The target is Chagasin family peptidase inhibitor I42, from Archaea.

Target sequence: MELTKGQTLNVTLEANPSTGYSWEVVELNNNILRQIGEPEYQQISNFTSEHPVVGAPVMQNFRFEIINTGQTTLKLVYRRPWEKDAAPSNNFSVDLVVR

Starting nanobody, numbered sequentially along the chain: QVQLQESGGGLVQPGGSLRLSCIASGRTFSVSQYGWFRQVPGKERTFVSGIWARSGYAYYVNSVKGRFTISRDRAKNTVYLQMNSLKPEDTAVYYCAAFAPYTGDDYWGQGTQVTVSS

Structure prediction before any mutation:
Amino acid sequence: MELTKGQTLNVTLEANPSTGYSWEVVELNNNILRQIGEPEYQQISNFTSEHPVVGAPVMQNFRFEIINTGQTTLKLVYRRPWEKDAAPSNNFSVDLVVR
Amino acid sequence: QVQLQESGGGLVQPGGSLRLSCIASGRTFSVSQYGWFRQVPGKERTFVSGIWARSGYAYYVNSVKGRFTISRDRAKNTVYLQMNSLKPEDTAVYYCAAFAPYTGDDYWGQGTQVTVSS
């Protein structure tokens, strides 16, 4: 993926919070990328946020500002935060070239 | 740099109720999830319930669904576990946890004893 300094990179990944699993950033080059705020969650279903459906999937949104040129890999894993010794249930990786 | 302090444990008869509290202080804005875990002597600590800090979405292990309710008061920075219809197998030390994956930190309280005895 090719990017330019000053752009915002959004990574949106499906999660099911009813199991305690969530996406976590595990590889981030802080010289090139800066994570913006906390991850955001969006419901996929038509049900209102006042009465969320238990077990329904959500989208986790991760935002990054591109602060320097270079090459890097961004990695996230899908796991429970208390089970760091177990293999992740899923992985996300993207190679970035910033000009 | 999150501190957690549990309270509300005690001795109850089967079928009784308890409400656990967990007061969070420090850099709590970094916490993505809070959880309750429990530990029986000689066994590993196990998951009971979790709540997402921003959405308030709650989830539970199957054995407590319908009996336990996790909730959070954002103004007081307090997480609750309402435990109803208690059974002897719910006897354990209950721990509050906070997870901050952005910083990679996990925080744990010292625990509160819950004993359900006939």

All structures and outcomes described here are computed predictions of the binding interface, not measurements.

The first trial is S55V, in CDR2, where the binder's Ser55 has no lasting contact with the target. The predicted consequence for complex formation is essentially nil, so the starting design stays. Val55 just grazes target Tyr41, and binder Arg54 gains a salt bridge to target Glu38, apparently without net benefit.

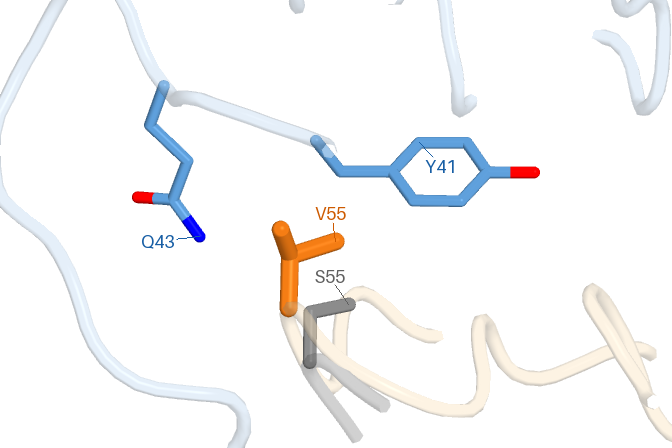
S55V beside target Tyr41 and Gln43, with the old side chain gray, the new one orange and target residues blue. Throughout, dashed lines are the polar contacts of just the one model drawn; the text goes by what most predictions agree on, which may be fewer bonds.

Next come S30R, W52L and Y57T together. In CDR1, Ser30 only brushes target Glu38. In CDR2, Trp52 lies against target Pro17, Ser22 and Tyr41, while Tyr57 touches target Pro17 and Val54 and hydrogen-bonds to the Gly55 backbone. The model returns impaired binding, and the mutations are dropped. No reliable pose emerges. Shrinking two interface aromatics is the likely cost, though no single mutation can be blamed.

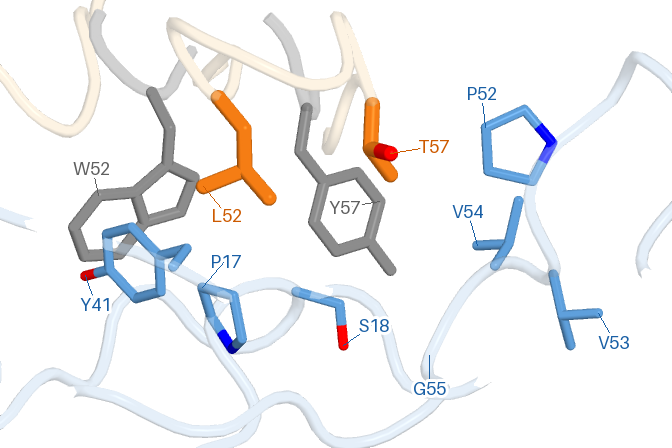
W52L and Y57T, with target Pro17, Tyr41, Val54 and Gly55.

The following trial combines F29M, S55V and D106N. The binder's Phe29 grazes target Glu38, Ser55 has no steady partner, and Asp106, in CDR3, just reaches target Pro81 and Lys84. Evaluated together, they help predicted binding, and this becomes the best design so far.

The pose shifts. Binder Asn106 hydrogen-bonds to the target's Pro81 backbone, binder Val55 and Arg54 settle against target Tyr41, and the backbone of binder Gly104 bonds to target Lys84. Met29 remains marginal. Asparagine can donate a hydrogen bond to a carbonyl where aspartate cannot, which may contribute, but the credit belongs to the set.

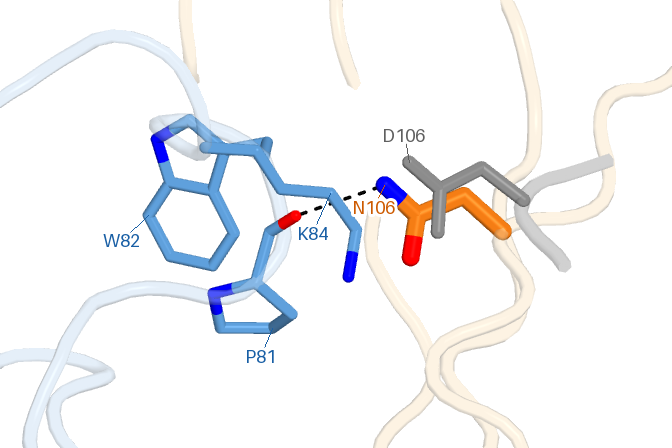
D106N, with target Pro81, Trp82 and Lys84.

On that background come M29H, Q33M and Y57I. The binder's Met29 skims target Glu38, and Gln33, also in CDR1, hydrogen-bonds to the target's Gly20 backbone. Binder Tyr57 now contacts target Pro17, Gln43 and Val58, with a hydrogen bond to Gln43. The combination is worth a look because it severely impairs predicted binding, and it is discarded. The nanobody cannot be placed with confidence, plausibly because methionine lacks glutamine's amide and isoleucine lacks tyrosine's ring and hydroxyl.

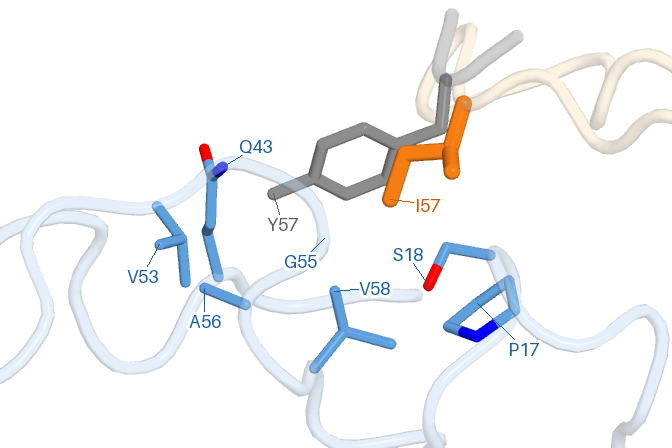
Y57I, with target Pro17, Ser18, Gln43 and Val58.

Y102S replaces a CDR3 ring that rests on target Gln35 and Pro39. The variant is predicted to associate about as readily as the best design so far, which keeps Tyr102. Ser102 hydrogen-bonds to target Gln35, binder Trp52 reaches target Gln60, and binder Pro101 makes a backbone hydrogen bond with target Val25. These gains may offset the lost packing.

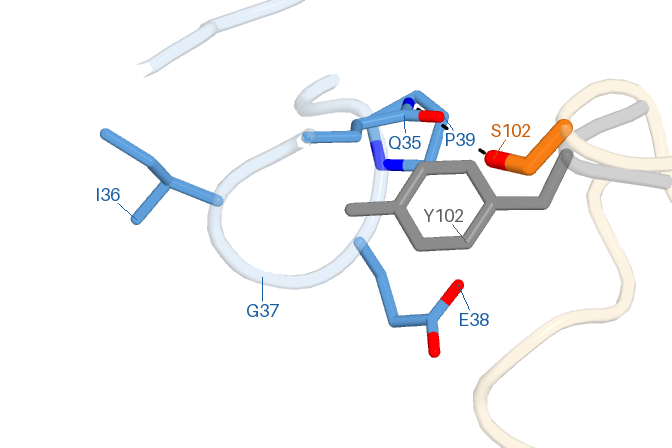
Y102S, with the target stretch from Gln35 to Pro39.

Y57P changes the CDR2 tyrosine that lies against target Pro17, Gln43 and Val58 and bonds to Gln43. The computed consequence is a loss in binding, so tyrosine stays. Pro57 touches target Pro17 and Ser18 in a shifted pose. Proline has neither the reach nor the hydroxyl of tyrosine, and its constrained backbone may also distort the loop.

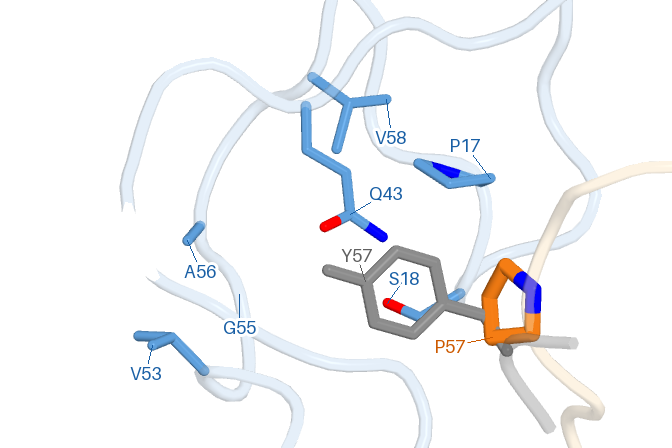
Y57P, with target Pro17, Ser18, Gln43 and Val58.

Q33K puts a lysine where the binder's glutamine bonds to the backbone of target Gly20. The model gives greatly impaired binding, and the mutation is not kept. There is no trustworthy pose to inspect, but a longer, positively charged side chain probably fits poorly in a site that accommodates a neutral amide.

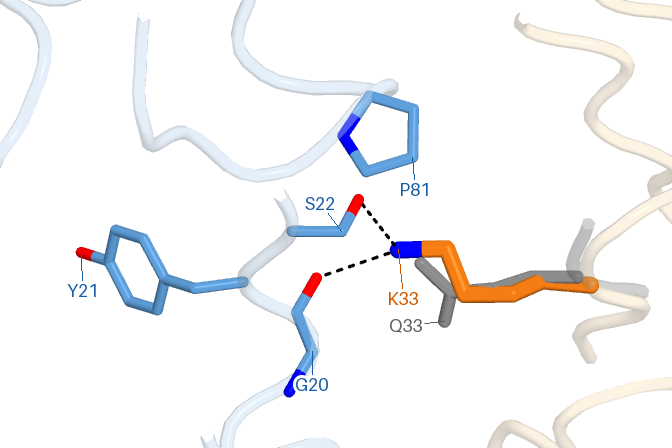
Q33K, with target Gly20, Tyr21, Ser22 and Pro81.

S32A, V55S and P101Y are tried together. The binder's Ser32 and Val55 both lean on target Tyr41, and Pro101, in CDR3, sits against target Glu24. On evaluation the set hurts predicted binding and is left behind.

Ala32 and Ser55 hold no steady contacts, and Tyr101 meets target Glu38 as the pose moves. Binder Tyr59 gains target Pro17, but binder Gln33 and Trp52 lose their hydrogen bonds to the target backbone, and binder Arg54 leaves target Tyr41. The damage seems spread across the interface and cannot be assigned to one mutation.

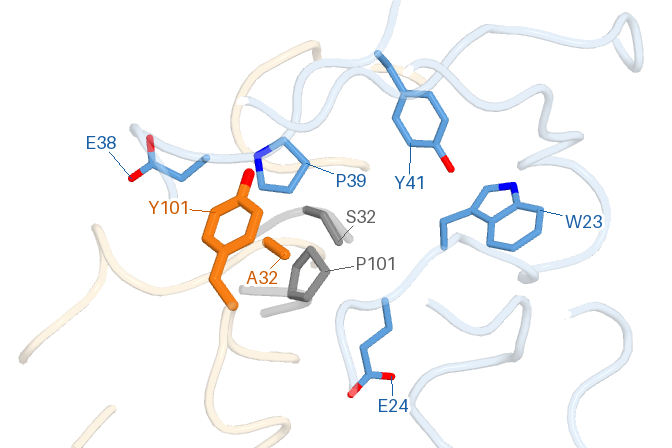
P101Y and S32A, with target Glu24, Glu38, Pro39 and Tyr41.

R54F exchanges the CDR2 arginine lying against target Tyr41 for an aromatic ring. It deserves a look because it greatly improves predicted binding, giving a new best design so far. Phe54 spreads across target Pro39, Glu40 and Tyr41. Binder Gln33 switches its hydrogen bond from target Gly20 to Ser22, binder Trp52 adds target Gln60, and binder Pro101 bonds backbone to backbone with target Val25. A flat, uncharged ring probably suits the proline and tyrosine surface better than a flexible arginine does.

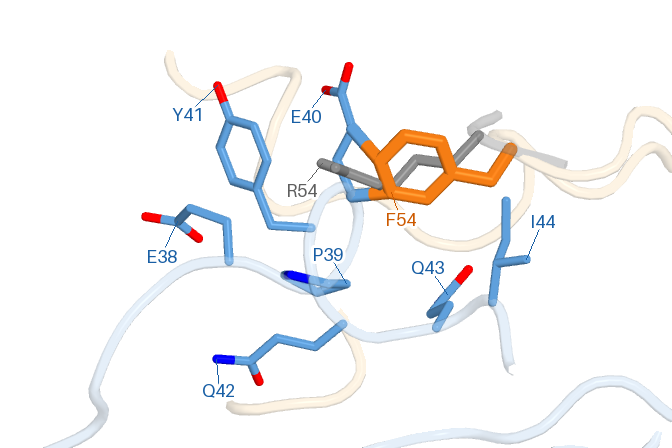
R54F, with the target stretch from Glu38 to Ile44.

S32G removes a CDR1 side chain that now only grazes target Pro39. The predicted consequence for complex formation is a gain, and the mutation is carried forward. Gly32 has no steady partner, so the contacts do not explain the result. Extra room or backbone freedom may let the neighboring residues settle.

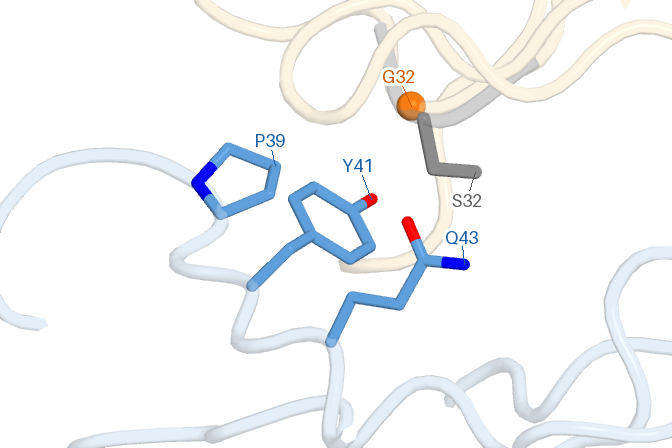
S32G, with target Pro39, Tyr41 and Gln43.

Y59H alters the CDR2 ring that covers target Ser18, Gly20 and Trp82. Modelled binding is impaired, and Tyr59 is retained. His59 keeps only target Ser18. Binder Val55 gains contact with target Tyr41, but binder Gln33 loses its bond to target Ser22, and binder Trp52 leaves target Ala15. The smaller, more polar ring seems unable to span this patch.

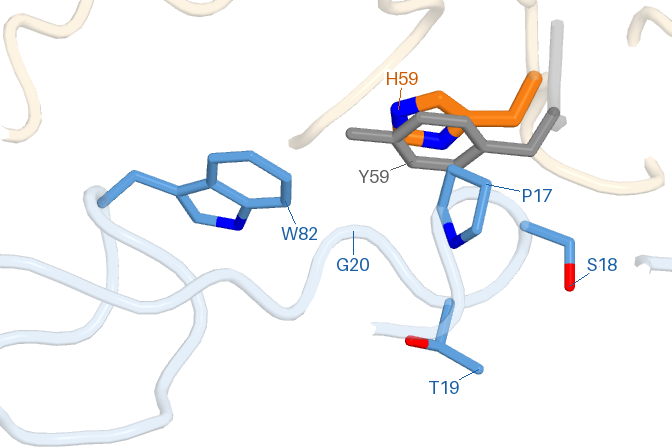
Y59H, with target Ser18, Gly20 and Trp82.

Q33R, Y57W and T103I involve all three loops. Binder Gln33 bonds to target Ser22, binder Tyr57 rests on target Pro17 and Ser18, and binder Thr103 just reaches target Val25. Together they badly hurt predicted binding, and none is kept.

Locally the contacts look reasonable: Arg33 still bonds to target Ser22 and adds Pro81, Trp57 keeps tyrosine's partners, and Ile103 lies along target Val25 to Leu28. But the pose shifts, bringing binder Arg27 and Val31 onto target Glu38. Binder Trp52 loses its bond to target Pro17, and binder Tyr59 and Pro101 come off target Ser18 and Phe62, respectively. The added bulk may buy new contacts at the expense of more valuable ones.

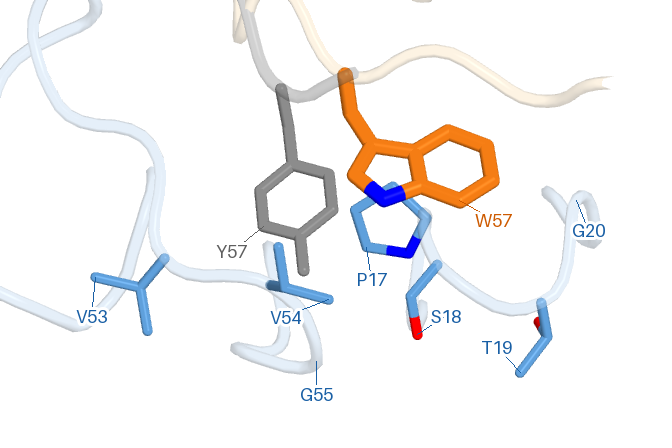
Y57W, with target Pro17, Ser18 and Val53 to Gly55.

Y57F removes just the hydroxyl from the binder ring on target Pro17 and Ser18. This variant is expected to associate about as readily as the best design so far, which is unchanged. Phe57 has the same partners, suggesting that in this pose the ring does the work.

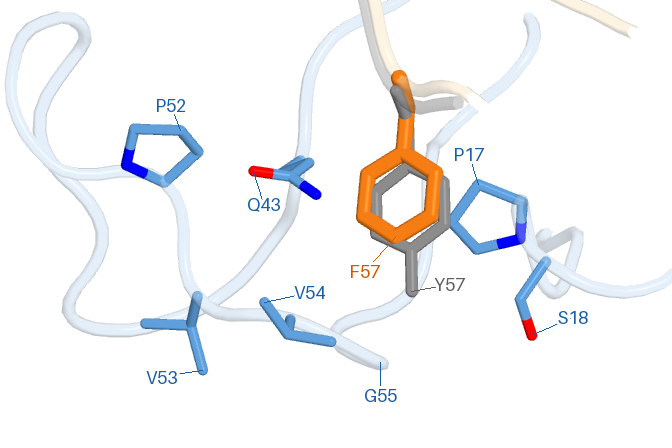
Y57F, with target Pro17, Ser18, Gln43 and Val54.

F54L changes a CDR2 ring that, in the current model, makes only light contact with target Pro39. It merits attention because it sharply impairs predicted binding, so Phe54 stays. Leu54 finds no lasting partner. Binder Trp52 loses target Gln60, and binder Pro101 and Tyr102 lose target Phe62, while binder Gln33 picks up target Gly20 and Tyr102 meets target Glu38. The ring's own contact hardly accounts for so large an effect, and it may instead help position the loops.

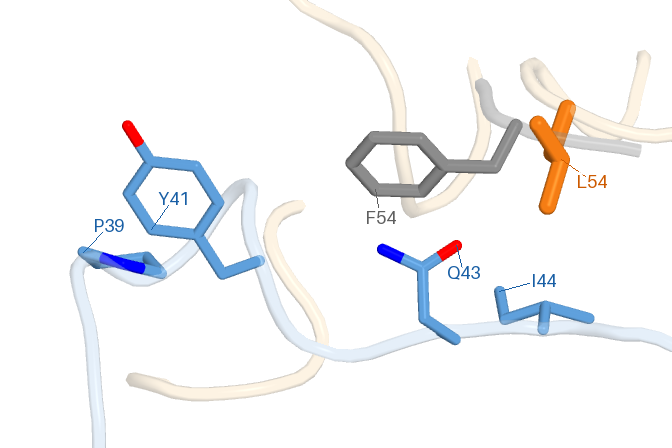
F54L, with target Pro39, Tyr41, Gln43 and Ile44.

P101Y is now tried alone. The binder's proline touches target Phe62 and shares a backbone hydrogen bond with target Val25. The variant is predicted to associate far less readily and is set aside. Tyr101 lies on target Pro39 instead, and binder Tyr102 loses target Phe62, Phe64 and its bond to the Arg63 backbone, although binder Gln33 gains a bond to target Gly20. Proline probably holds CDR3 in a shape that presents both its own carbonyl and the neighboring ring.

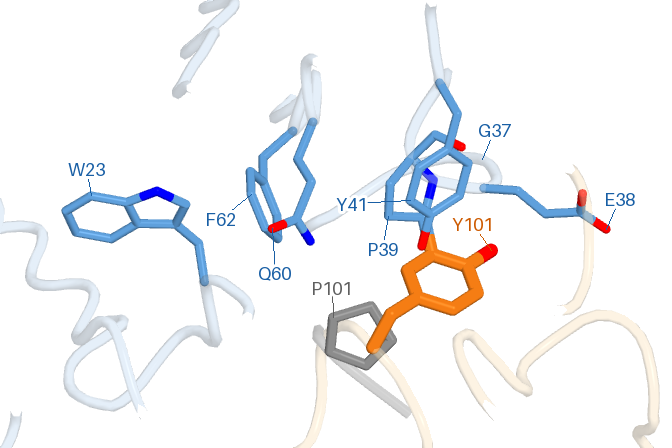
P101Y, with target Trp23, Pro39 and Phe62.

G32D adds a carboxylate in CDR1, where glycine has no steady target contact. The computed consequence is a large loss in binding, and glycine remains. Asp32 touches and hydrogen-bonds to target Tyr41, and binder Gln33 engages target Gly20, but binder Trp52 loses target Ala15 and Gln60. Since glycine also outperforms serine, crowding is a plausible cause, perhaps compounded by the cost of stripping water from a charge.

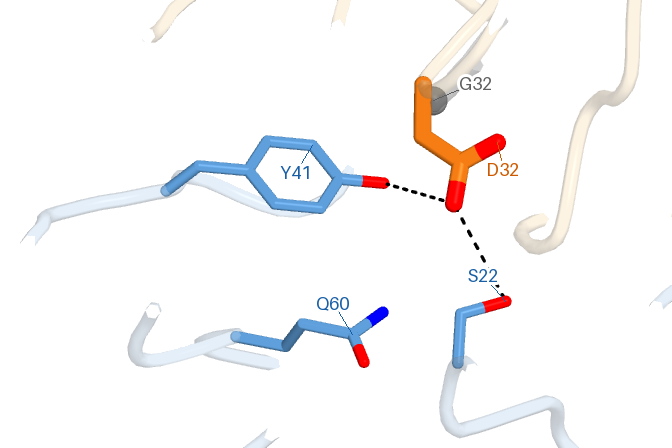
G32D, with target Ser22, Tyr41 and Gln60.

N106F replaces the CDR3 amide that hydrogen-bonds to the backbone of target Pro81. The model shows impaired binding, so Asn106 is kept. Phe106 rests against Pro81 but cannot make that bond. Binder Val31, Val55 and Phe99 find new contacts, yet Phe99 loses target Trp82 and binder Tyr59 loses target Ser18. A directional hydrogen bond seems to serve this spot better than added hydrophobic surface.

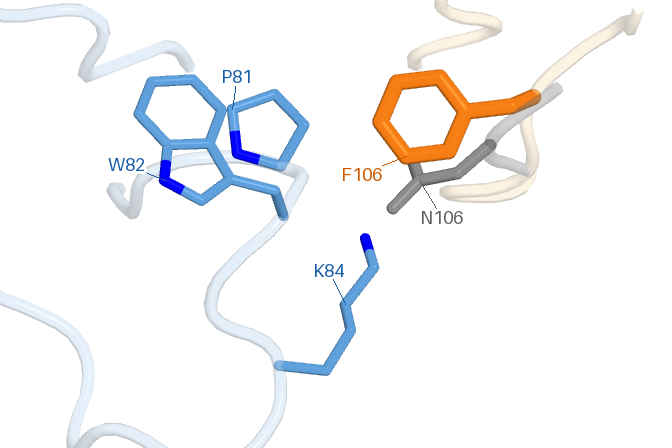
N106F, with target Pro81, Trp82 and Lys84.

The best design overall carries F29M, S32G, R54F, S55V and D106N. Its interface is confidently modelled, and its predicted binding is far better than that of the starting nanobody.

Final sequence: QVQLQESGGGLVQPGGSLRLSCIASGRTMSVGQYGWFRQVPGKERTFVSGIWAFVGYAYYVNSVKGRFTISRDRAKNTVYLQMNSLKPEDTAVYYCAAFAPYTGDNYWGQGTQVTVSS

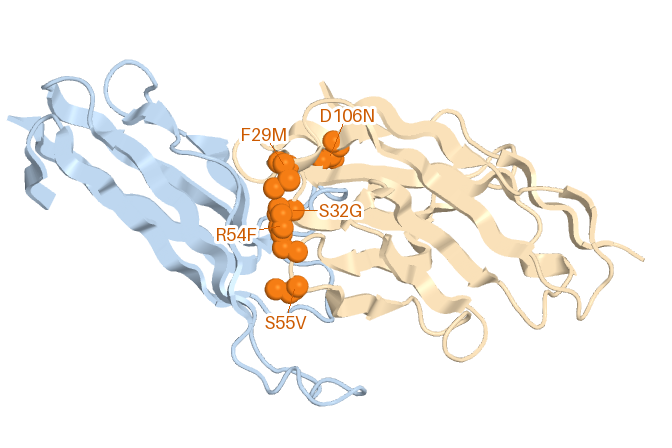
The whole final complex, with the target pale blue, the binder pale orange and side chains that differ from the start as orange spheres.

Against this target, the predictions favor a largely aromatic binding face. The binder's Trp52, Tyr57 and Tyr59 cover the target segment from Ala15 to Ser22. Phenylalanine serves equally at binder position 57, whereas proline there, or histidine at 59, does worse. Target Trp82 is surrounded by binder Tyr59, Phe99 and the framework residues Phe37 and Phe47, though those phenylalanines are untested. At binder position 54, phenylalanine is strongly preferred to arginine or leucine.

Around these rings, the predictions favor neutral amides at binder positions 33 and 106, bonding to target Ser22 and the Pro81 backbone, along with glycine at 32 and proline at 101, probably for loop shape. Binder Met29 and Val55 have no demonstrated benefit of their own, and serine is tolerated at 102 only as tested, before that tyrosine reaches target Phe62 and Phe64. The changes to avoid in the binder are charge at 32 or 33, a bulky ring at 101 or 106, and loss of the CDR2 aromatics, even when the replacement makes new contacts of its own.